Side-chain swaps at an antibody interface with a bacterial HTH protein

A helical glutamate, held at once by ionic, hydrogen-bonding and packing contacts, marked the site where a designed antibody Fv met its target, an HTH domain-containing protein from Pseudomonadaceae. Nothing was measured experimentally; all structures and effects on binding were computational predictions.

The target sequence was: MAVESKPQFPRGDVRRLLRLALAMAELERPTLNALAAETGHHKQTILDDVPRLREQLGVQVEKEGAEYRLVDWGPVIKKAGIKKLLQGQLS

The starting design was: VH: QVQLVQSGSEVKKPGASVKVSCKASGYDFTDHRISWVRQAPGQGLEWMGWISPFFRTNKYGNNLQGRVTVTTDTSTATAYMEVRSLTSDDTAVYYCAREPQKSDTSNYWVWGQGTLVTVSS VL: DVVMTQSPLSLPVTLGQPASISCRSSQSLLPEPDELYLNWFQQRPGQSPRRLIYKVSNRVSGVPDRFSGSGSGTTFTLKISRVEAEDVGIYYCMQDYNVPYTFGQGTKVEIK

In silico complex, binder last:
């Protein structure tokens, strides 16, 4: 049986930002290494996307030590909606 | 209550493959990683890999890549672990375990009961 | 891989006495604070493992307060203040900072 490949998203795809935000909210220890492993995103891409979460989506992220913590989803984004969108449940 | 129930024990010959199932219940299956850990008789624990069903990502232990595949079927809330090209060194109890997420105040790893795979010539 | 080394590998103890298990990592579990990525698991005879301690020193819900963890840098310790009969089993440290996760060899705690 073939190993399931991880999703790839082009630069600028909002789904990449939403996957990252969700991983930050859910991982017990959202370090750069853990975020890269969980999402399949390259580490530099994650570093570039962190400020975009605030700038583009209003999602507040704080870095505490090695961890990128999602502290506030902001006024626009809802976690449950992200999960439905990324699972293809919003058709 | 969260529960992981694994498939029954298996006896295999060298060169064969084995696929162990891990049926999850009591939670949203896609919300948590599933790790696989094995333990040879009289030996310690060895992490084999994990799969993240929602993110569709996985990682494997070293020296296991190429022979081990982990997968999921979200419609049945079941994780699978397959080991190919078995040798007697693969004789072990194989466990699945659900890792916690940040919102879990209990901080439990939830383990299946284990599946004994015996590889004998 | 990060190698986790436990000592002792076998630990006979008398009921009601303290027990101490050491774990050393081959690399600092960096970046900061480096000791946050150390877990302790217990495996009682014939049972699946269970997590006792996460983030070096935090007890998992329902774990008795006679269990405590400490450590810094590359050296970590699990202590049982007063060993009870139910504490018999094998104890493993595990790092979850890097993939692959790695376990120590295990410490078998026995009464006597």
């Amino acid at each position: 049986m073939a190993v399931e490949s991880k999703p790839q998203f082009p630069r600028g795809d909002v789904r990449r930002l939403l996957r990252l935000a969700l991983a930050m909210a859910e991982l017990e220890r959202p370090t750069l290494n853990a975020l890269a492993a969980e999402t399949g995103h390259h580490k530099q891409t994650i570093l570039d996307d962190v400020p975009r979460l605030r700038e583009q989506l209003g999602v507040q992220v704080e870095k505490e030590g090695a961890e990128y913590r999602l502290v506030d989803w902001g006024p626009v984004i809802k976690k449950a909606g992200i999960k439905k969108l990324l699972q293809g449940q919003l058709s | 209550q969260v529960q992981l129930v694994q498939s029954g024990s298996e006896v295999k010959k060298p060169g064969a493959s084995v696929k162990v199932s891990c049926k999850a219940s009591g939670y949203d299956f896609t919300d948590h990683r599933i790790s696989w850990v094995r333990q040879a008789p009289g030996q310690g624990l060895e992490w084999m890999g994990w799969i993240s069903p929602f993110f569709r990502t996985n990682k494997y232990g070293n020296n296991l890549q190429g022979r081990v595949t982990v997968t999921t079927d979200t419609s049945t809330a079941t994780a699978y672990m397959e080991v190919r090209s078995l040798t007697s060194d693969d004789t072990a109890v194989y466990y699945c375990a659900r890792e916690p997420q940040k919102s879990d105040t209990s901080n439990y790893w939830v383990w299946g009961q284990g599946t004994l795979v015996t590889v004998s010539s | 891989d990060v190698v986790m080394t436990q000592s002792p590998l076998s630990l006979p103890v008398t009921l009601g006495q303290p027990a101490s298990i050491s774990c050393r990592s081959s690399q600092s579990l960096l970046p900061e604070p480096d000791e946050l990525y150390l877990n302790w698991f217990q495996q009682r005879p014939g049972q699946s493992p269970r997590r006792l301690i996460y983030k070096v020193s935090n007890r998992v819900s329902g774990v008795p307060d006679r269990f405590s963890g400490s450590g810094s840098g590359t050296t970590f310790t699990l202590k049982i203040s007063r060993v009870e009969a139910e504490d018999v089993g094998i104890y493993y440290c595990m790092q979850d900072y890097n993939v692959p996760y790695t376990f120590g060899q295990g410490t078998k705690v026995e009464i006597k």

Residues were numbered sequentially along each chain, not by an antibody scheme. The glutamate, target Glu38, lay against the first and second heavy-chain binding loops, CDR-H1 and CDR-H2, while CDR-H3 and the light chain faced the target loop carrying Glu28 and Arg29. Each variant was made from the best design so far, the incumbent, and compared with it.

The light p.Tyr37Phe variant, in CDR-L1, kept its predicted affinity. Tyrosine had rested against target Arg29 and Thr31 and hydrogen-bonded to Glu67. Phenylalanine preserved the packing without the bond, which suggested that the hydroxyl contributed little. The starting design remained the incumbent.

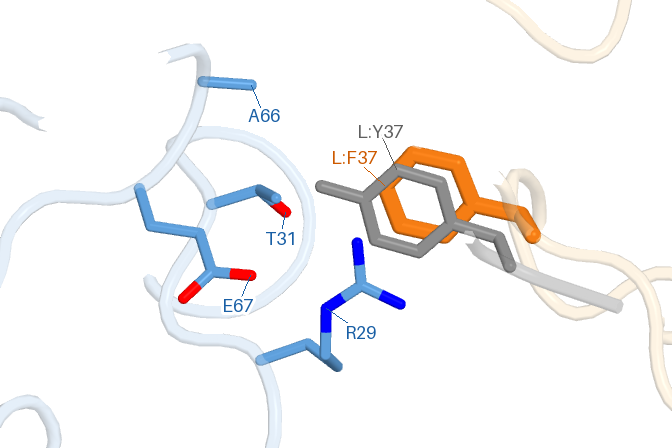
Light p.Tyr37Phe, with the old side chain in gray, the new one in orange and target Arg29, Thr31, Ala66 and Glu67 in blue. In every panel, a dashed line is a polar contact in that particular model; the text follows the consensus of the predictions, so the two can differ.

As a result of heavy p.Thr57Val, in CDR-H2, predicted affinity decreased sharply. Threonine had touched target Lys6, Glu38 and Thr39 and hydrogen-bonded to the Glu38 backbone. Valine has nearly the same shape but no hydroxyl, so loss of that bond was a plausible cause, although the variant could not be placed reliably on the target. It was discarded.

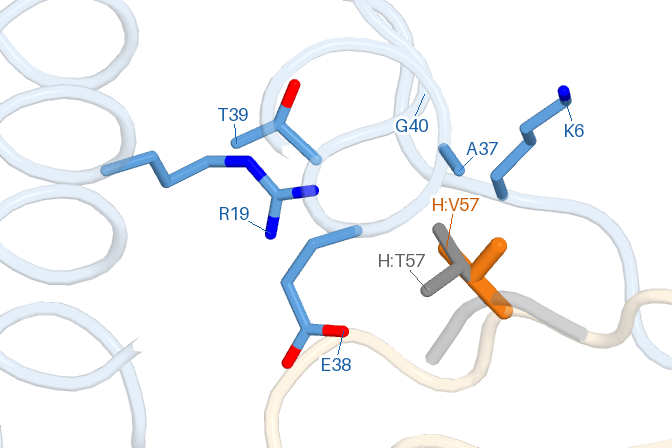
Heavy p.Thr57Val, laid onto the earlier design's pose, near target Lys6, Glu38 and Thr39.

The binder bearing heavy p.Ser52Leu, in the same loop, was predicted to engage the target far less tightly than the incumbent, and was dropped. Serine had hydrogen-bonded to target Glu38. No dependable model of the new complex emerged, but a bulkier, nonpolar side chain probably suited the neighborhood of this carboxylate poorly.

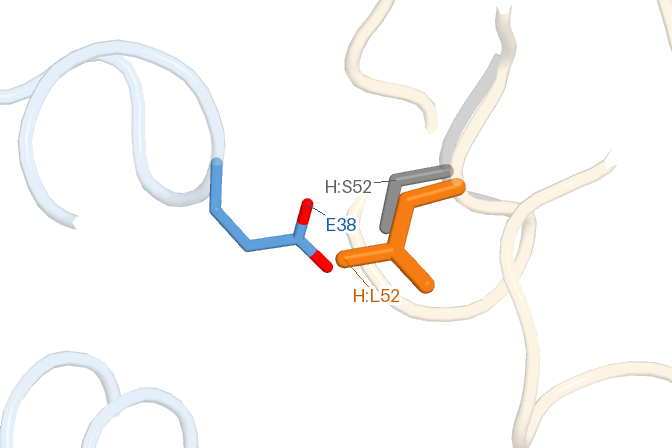
Heavy p.Ser52Leu, laid onto the earlier design's pose, beside target Glu38.

The heavy p.Asn107Arg variant, in CDR-H3, gained greatly in predicted affinity. Asparagine had only grazed target Glu28, whereas the longer, positively charged arginine lay against it and formed a salt bridge. That pairing probably drove the gain, although contacts also changed elsewhere, with light Glu32 forming a salt bridge to target Lys63. This variant became the incumbent.

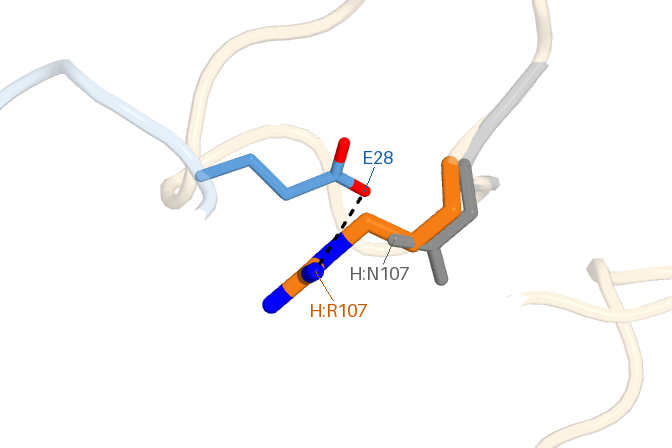
Heavy p.Asn107Arg beside target Glu28.

With heavy p.Arg107Tyr, computed affinity fell steeply. Tyrosine still packed against target Glu28 but could not replace the salt bridge, and heavy Thr30 lost a hydrogen bond to target Gln87. Bulk without positive charge appeared insufficient here, and arginine was retained.

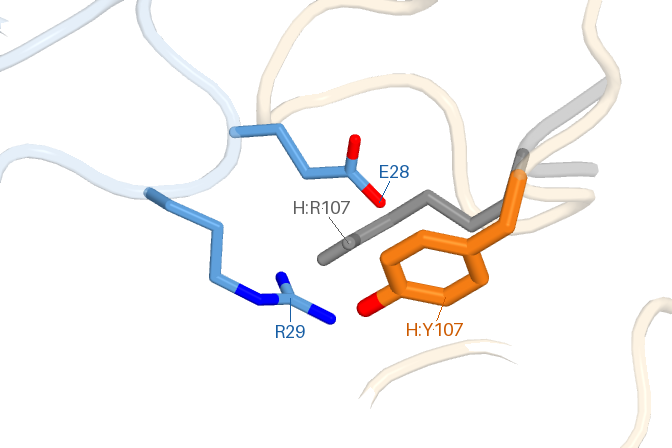
Heavy p.Arg107Tyr with target Glu28 and Arg29.

The binder bearing light p.Asn98Leu, in CDR-L3, was modelled to bind about as tightly as the incumbent. Asparagine's hydrogen bond to target Asn33 gave way to a glancing contact from leucine. The bond therefore seemed dispensable, and the incumbent stood.

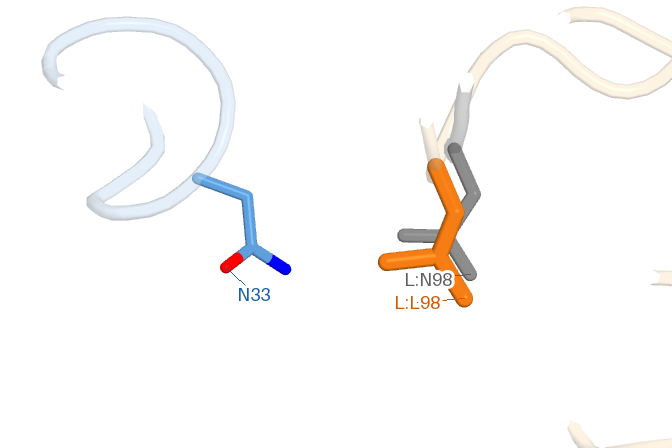
Light p.Asn98Leu beside target Asn33.

The heavy p.Lys102Val variant, in CDR-H3, gained predicted affinity. Lysine had hydrogen-bonded to the backbone of target Met24, while its own backbone paired with that of target Glu26. With valine, the backbone pairing moved to target Leu27, and the residue settled against Glu28, Pro30 and Arg69. Heavy Pro100 also came to rest on target Glu28. A short, uncharged side chain may have fitted more easily beside the target's arginine. The swap joined heavy Arg107 in the new incumbent.

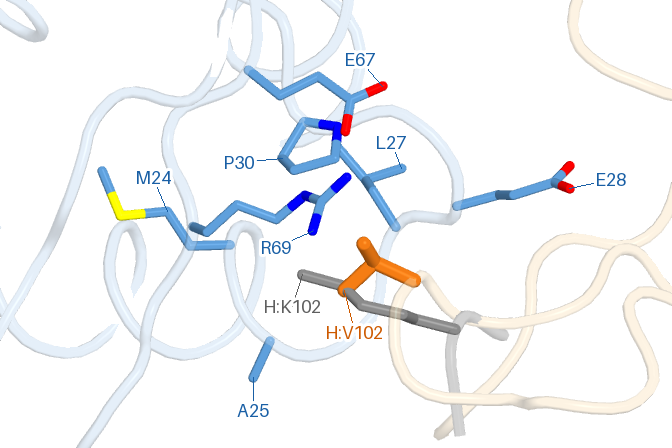
Heavy p.Lys102Val among target Met24, Leu27, Glu28, Pro30 and Arg69.

After heavy p.Tyr108Arg, also in CDR-H3, predicted affinity held. Neither side chain touched the target consistently, and the backbone bond of heavy Val102 moved from target Leu27 to Glu26. Extra positive charge apparently offered nothing without a partner, and the swap was not kept.

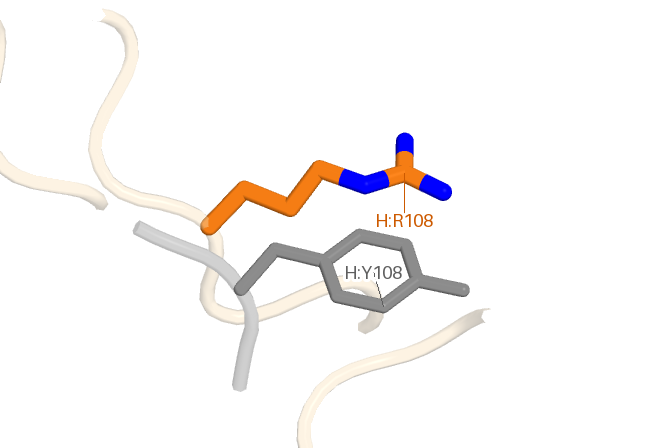
Heavy p.Tyr108Arg, with no target residue close enough to be drawn.

The binder bearing heavy p.Thr57Tyr was expected to engage the target less tightly than the incumbent. The hydrogen bond from this position moved from the backbone of target Glu38 to that of Ala37, and heavy Trp50 lost its packing against that alanine. The large ring probably disturbed the fit of CDR-H2 more than new salt bridges from CDR-H1 could offset. Threonine stayed.

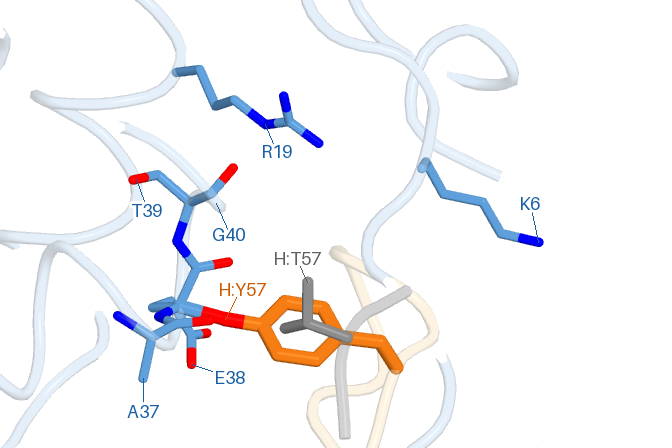
Heavy p.Thr57Tyr near target Ala37, Glu38 and Thr39.

The light p.Leu36Thr variant, in CDR-L1, kept its computed affinity. Leucine had no stable target contact in the incumbent, and the smaller, more polar threonine found none either, consistent with a position at the margin of the site. The swap was not carried forward.

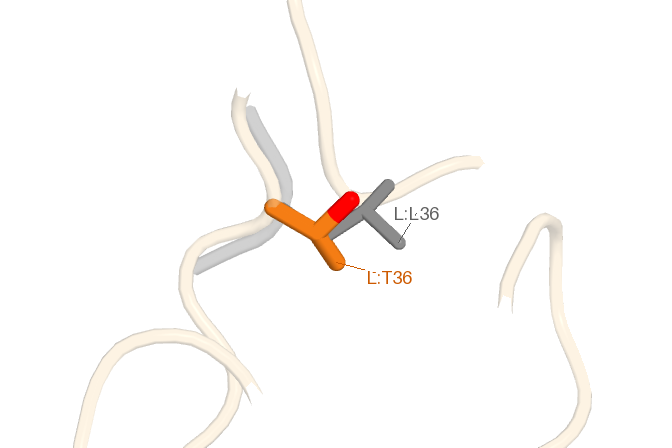
Light p.Leu36Thr, with no target residue near enough to appear.

Following light p.Asn98Gln, modelled affinity was essentially unchanged. By this stage the asparagine no longer contacted target Asn33 steadily, and lengthening the amide side chain by one carbon established no new contact. The incumbent was retained.

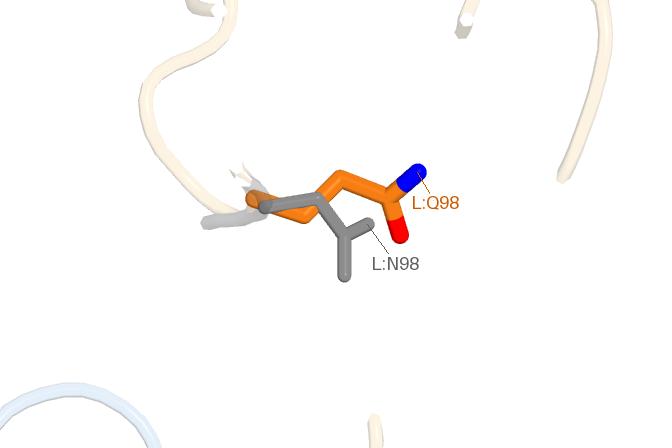
Light p.Asn98Gln, with no target residue within drawing distance.

The binder bearing light p.Tyr37His was predicted to bind less tightly than the incumbent, and was set aside. Histidine stayed against target Arg29 but lost both the packing on Thr31 and the bond to Glu67. Light Pro31 and Glu35 also lost contact with target Ala66 and Gly65, respectively. Since phenylalanine had managed without the bond, reduced packing by the smaller, more polar ring was the likelier cause.

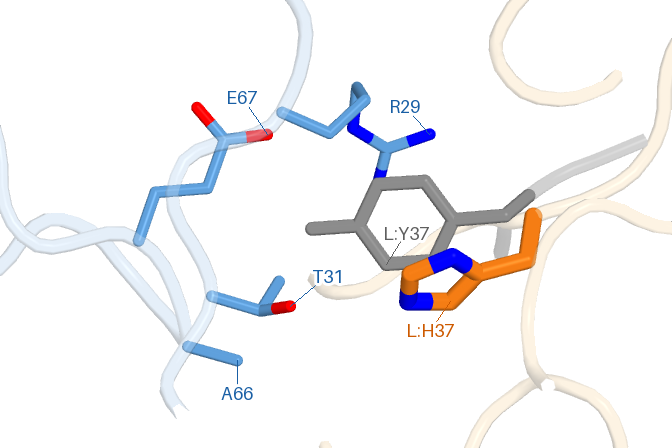
Light p.Tyr37His with target Arg29, Thr31, Ala66 and Glu67.

The light p.Tyr37Glu variant lost predicted affinity. Glutamate touched target Arg29 without forming a salt bridge, gave up the contacts with Thr31 and Glu67, and brought negative charge close to Glu28. The binder also shifted on the target. Repulsion and loss of the aromatic surface may both have contributed, and tyrosine was kept.

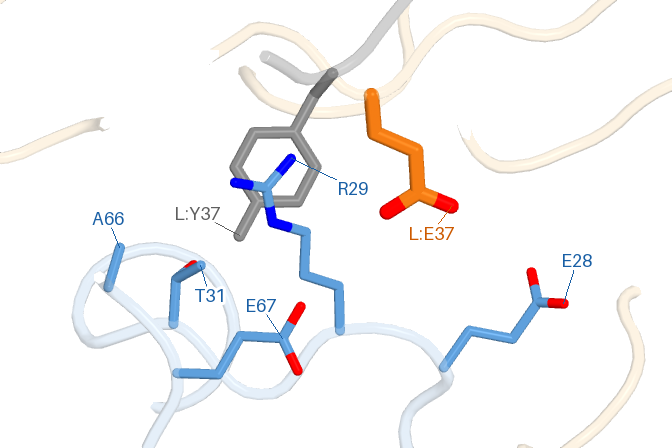
Light p.Tyr37Glu with target Glu28, Arg29, Thr31 and Glu67.

As a result of heavy p.Ser52Arg, computed affinity decreased. In place of serine's hydrogen bond, arginine formed salt bridges with target Glu26 and Glu38, but it also approached the like charge of Lys83. Heavy Phe55, meanwhile, lost its packing against target Ala23 and Glu38. Taken with the leucine result, this suggested that the position had room only for a small residue, even when a larger one offered a complementary charge. Serine remained.

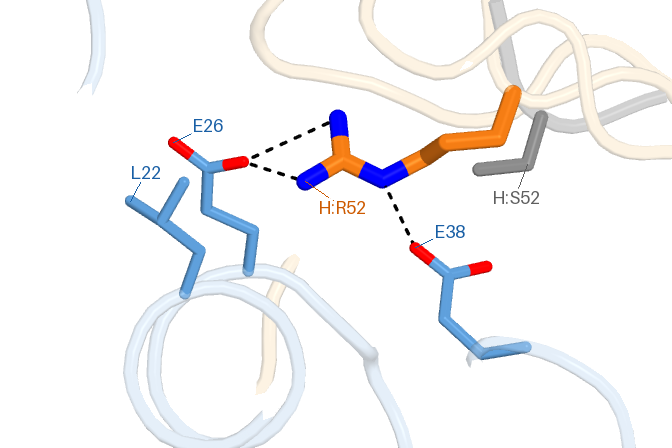
Heavy p.Ser52Arg among target Leu22, Glu26 and Glu38.

The binder bearing heavy p.Val102Ser was predicted to engage the target about as tightly as the incumbent. Serine preserved the backbone bond to target Leu27 and the contact with Glu28, but no longer rested on Pro30 or Arg69. The earlier gain at this position thus probably owed more to removing lysine than to valine's hydrophobic packing. Valine stayed in the incumbent.

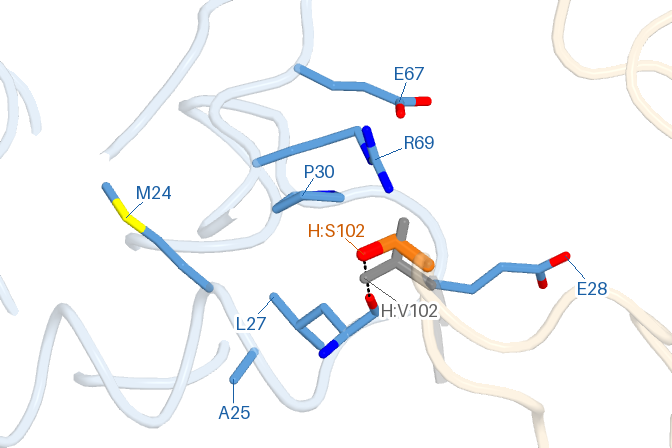
Heavy p.Val102Ser among target Leu27, Glu28, Pro30 and Arg69.

The heavy p.Asp31Lys variant, in CDR-H1, suffered a large loss of predicted affinity. Aspartate had formed a salt bridge with target Lys83, despite lying near Glu26. The swap replaced that attraction with a pair of like charges, the likely source of the loss. A new salt bridge from heavy Asp28 to target Lys83 did not rescue the variant, which was rejected.

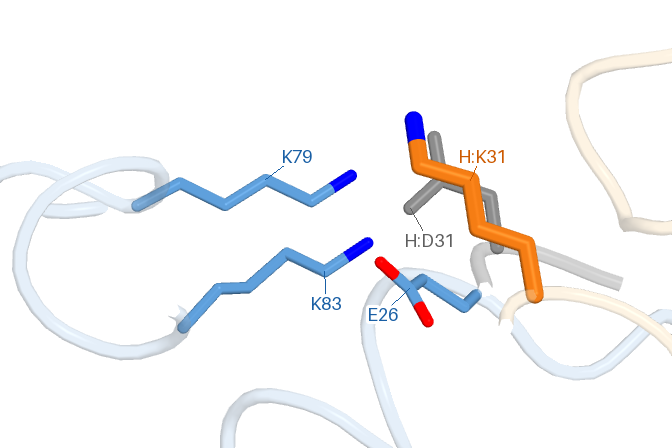
Heavy p.Asp31Lys with target Glu26, Lys79 and Lys83.

With heavy p.Arg107Gly, modelled affinity dropped sharply. Arginine's packing and salt bridge with target Glu28 both disappeared, and glycine made no lasting contact. Glycine may also have loosened the loop, but the missing ion pair was the simplest explanation shared with asparagine and tyrosine. The swap was discarded.

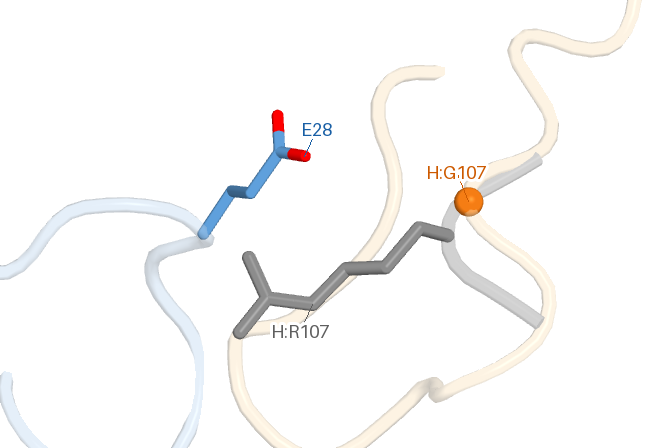
Heavy p.Arg107Gly beside target Glu28.

The best design overall carried heavy p.Asn107Arg and heavy p.Lys102Val, with the light chain unchanged. Its interface was modelled with confidence, and it was predicted to bind far better than the starting design.

Its sequence was: VH: QVQLVQSGSEVKKPGASVKVSCKASGYDFTDHRISWVRQAPGQGLEWMGWISPFFRTNKYGNNLQGRVTVTTDTSTATAYMEVRSLTSDDTAVYYCAREPQVSDTSRYWVWGQGTLVTVSS VL: DVVMTQSPLSLPVTLGQPASISCRSSQSLLPEPDELYLNWFQQRPGQSPRRLIYKVSNRVSGVPDRFSGSGSGTTFTLKISRVEAEDVGIYYCMQDYNVPYTFGQGTKVEIK

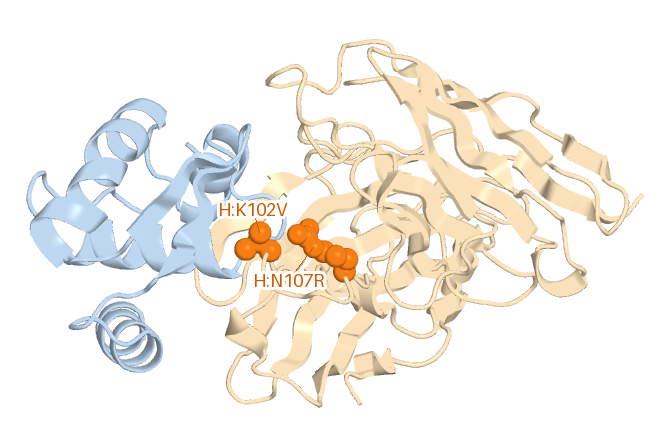
The final complex, with the target in pale blue, the binder in pale orange and the side chains that differ from the start as orange spheres.

Taken together, the predictions favored charges placed against specific partners: arginine at heavy position 107 for target Glu28, and aspartate at heavy 31 for target Lys83. Around target Glu38, they favored small hydroxyl-bearing residues, serine at heavy 52 and threonine at heavy 57. At heavy 102 they preferred a short, uncharged residue, valine or serine, whose backbone paired with target Leu27. At light 37 they preferred a tyrosine or phenylalanine ring against target Arg29 and Thr31. Heavy Trp50, Phe54 and Phe55 covered the target's helices, and heavy Arg33, light Arg51 and light Asp96 supplied further salt bridges, but none of these was varied, so their importance remained untested.

The predictions disfavored bulk at heavy 52 or 57, loss of the hydroxyl at heavy 57, neutral residues at heavy 107, lysine at heavy 31 or 102, and histidine or glutamate at light 37. The swaps tried at light 36, light 98 and heavy 108, where contact was sparse or absent, made little difference. New salt bridges did not by themselves ensure a predicted gain; the favored design added one while preserving the close fit around target Glu38.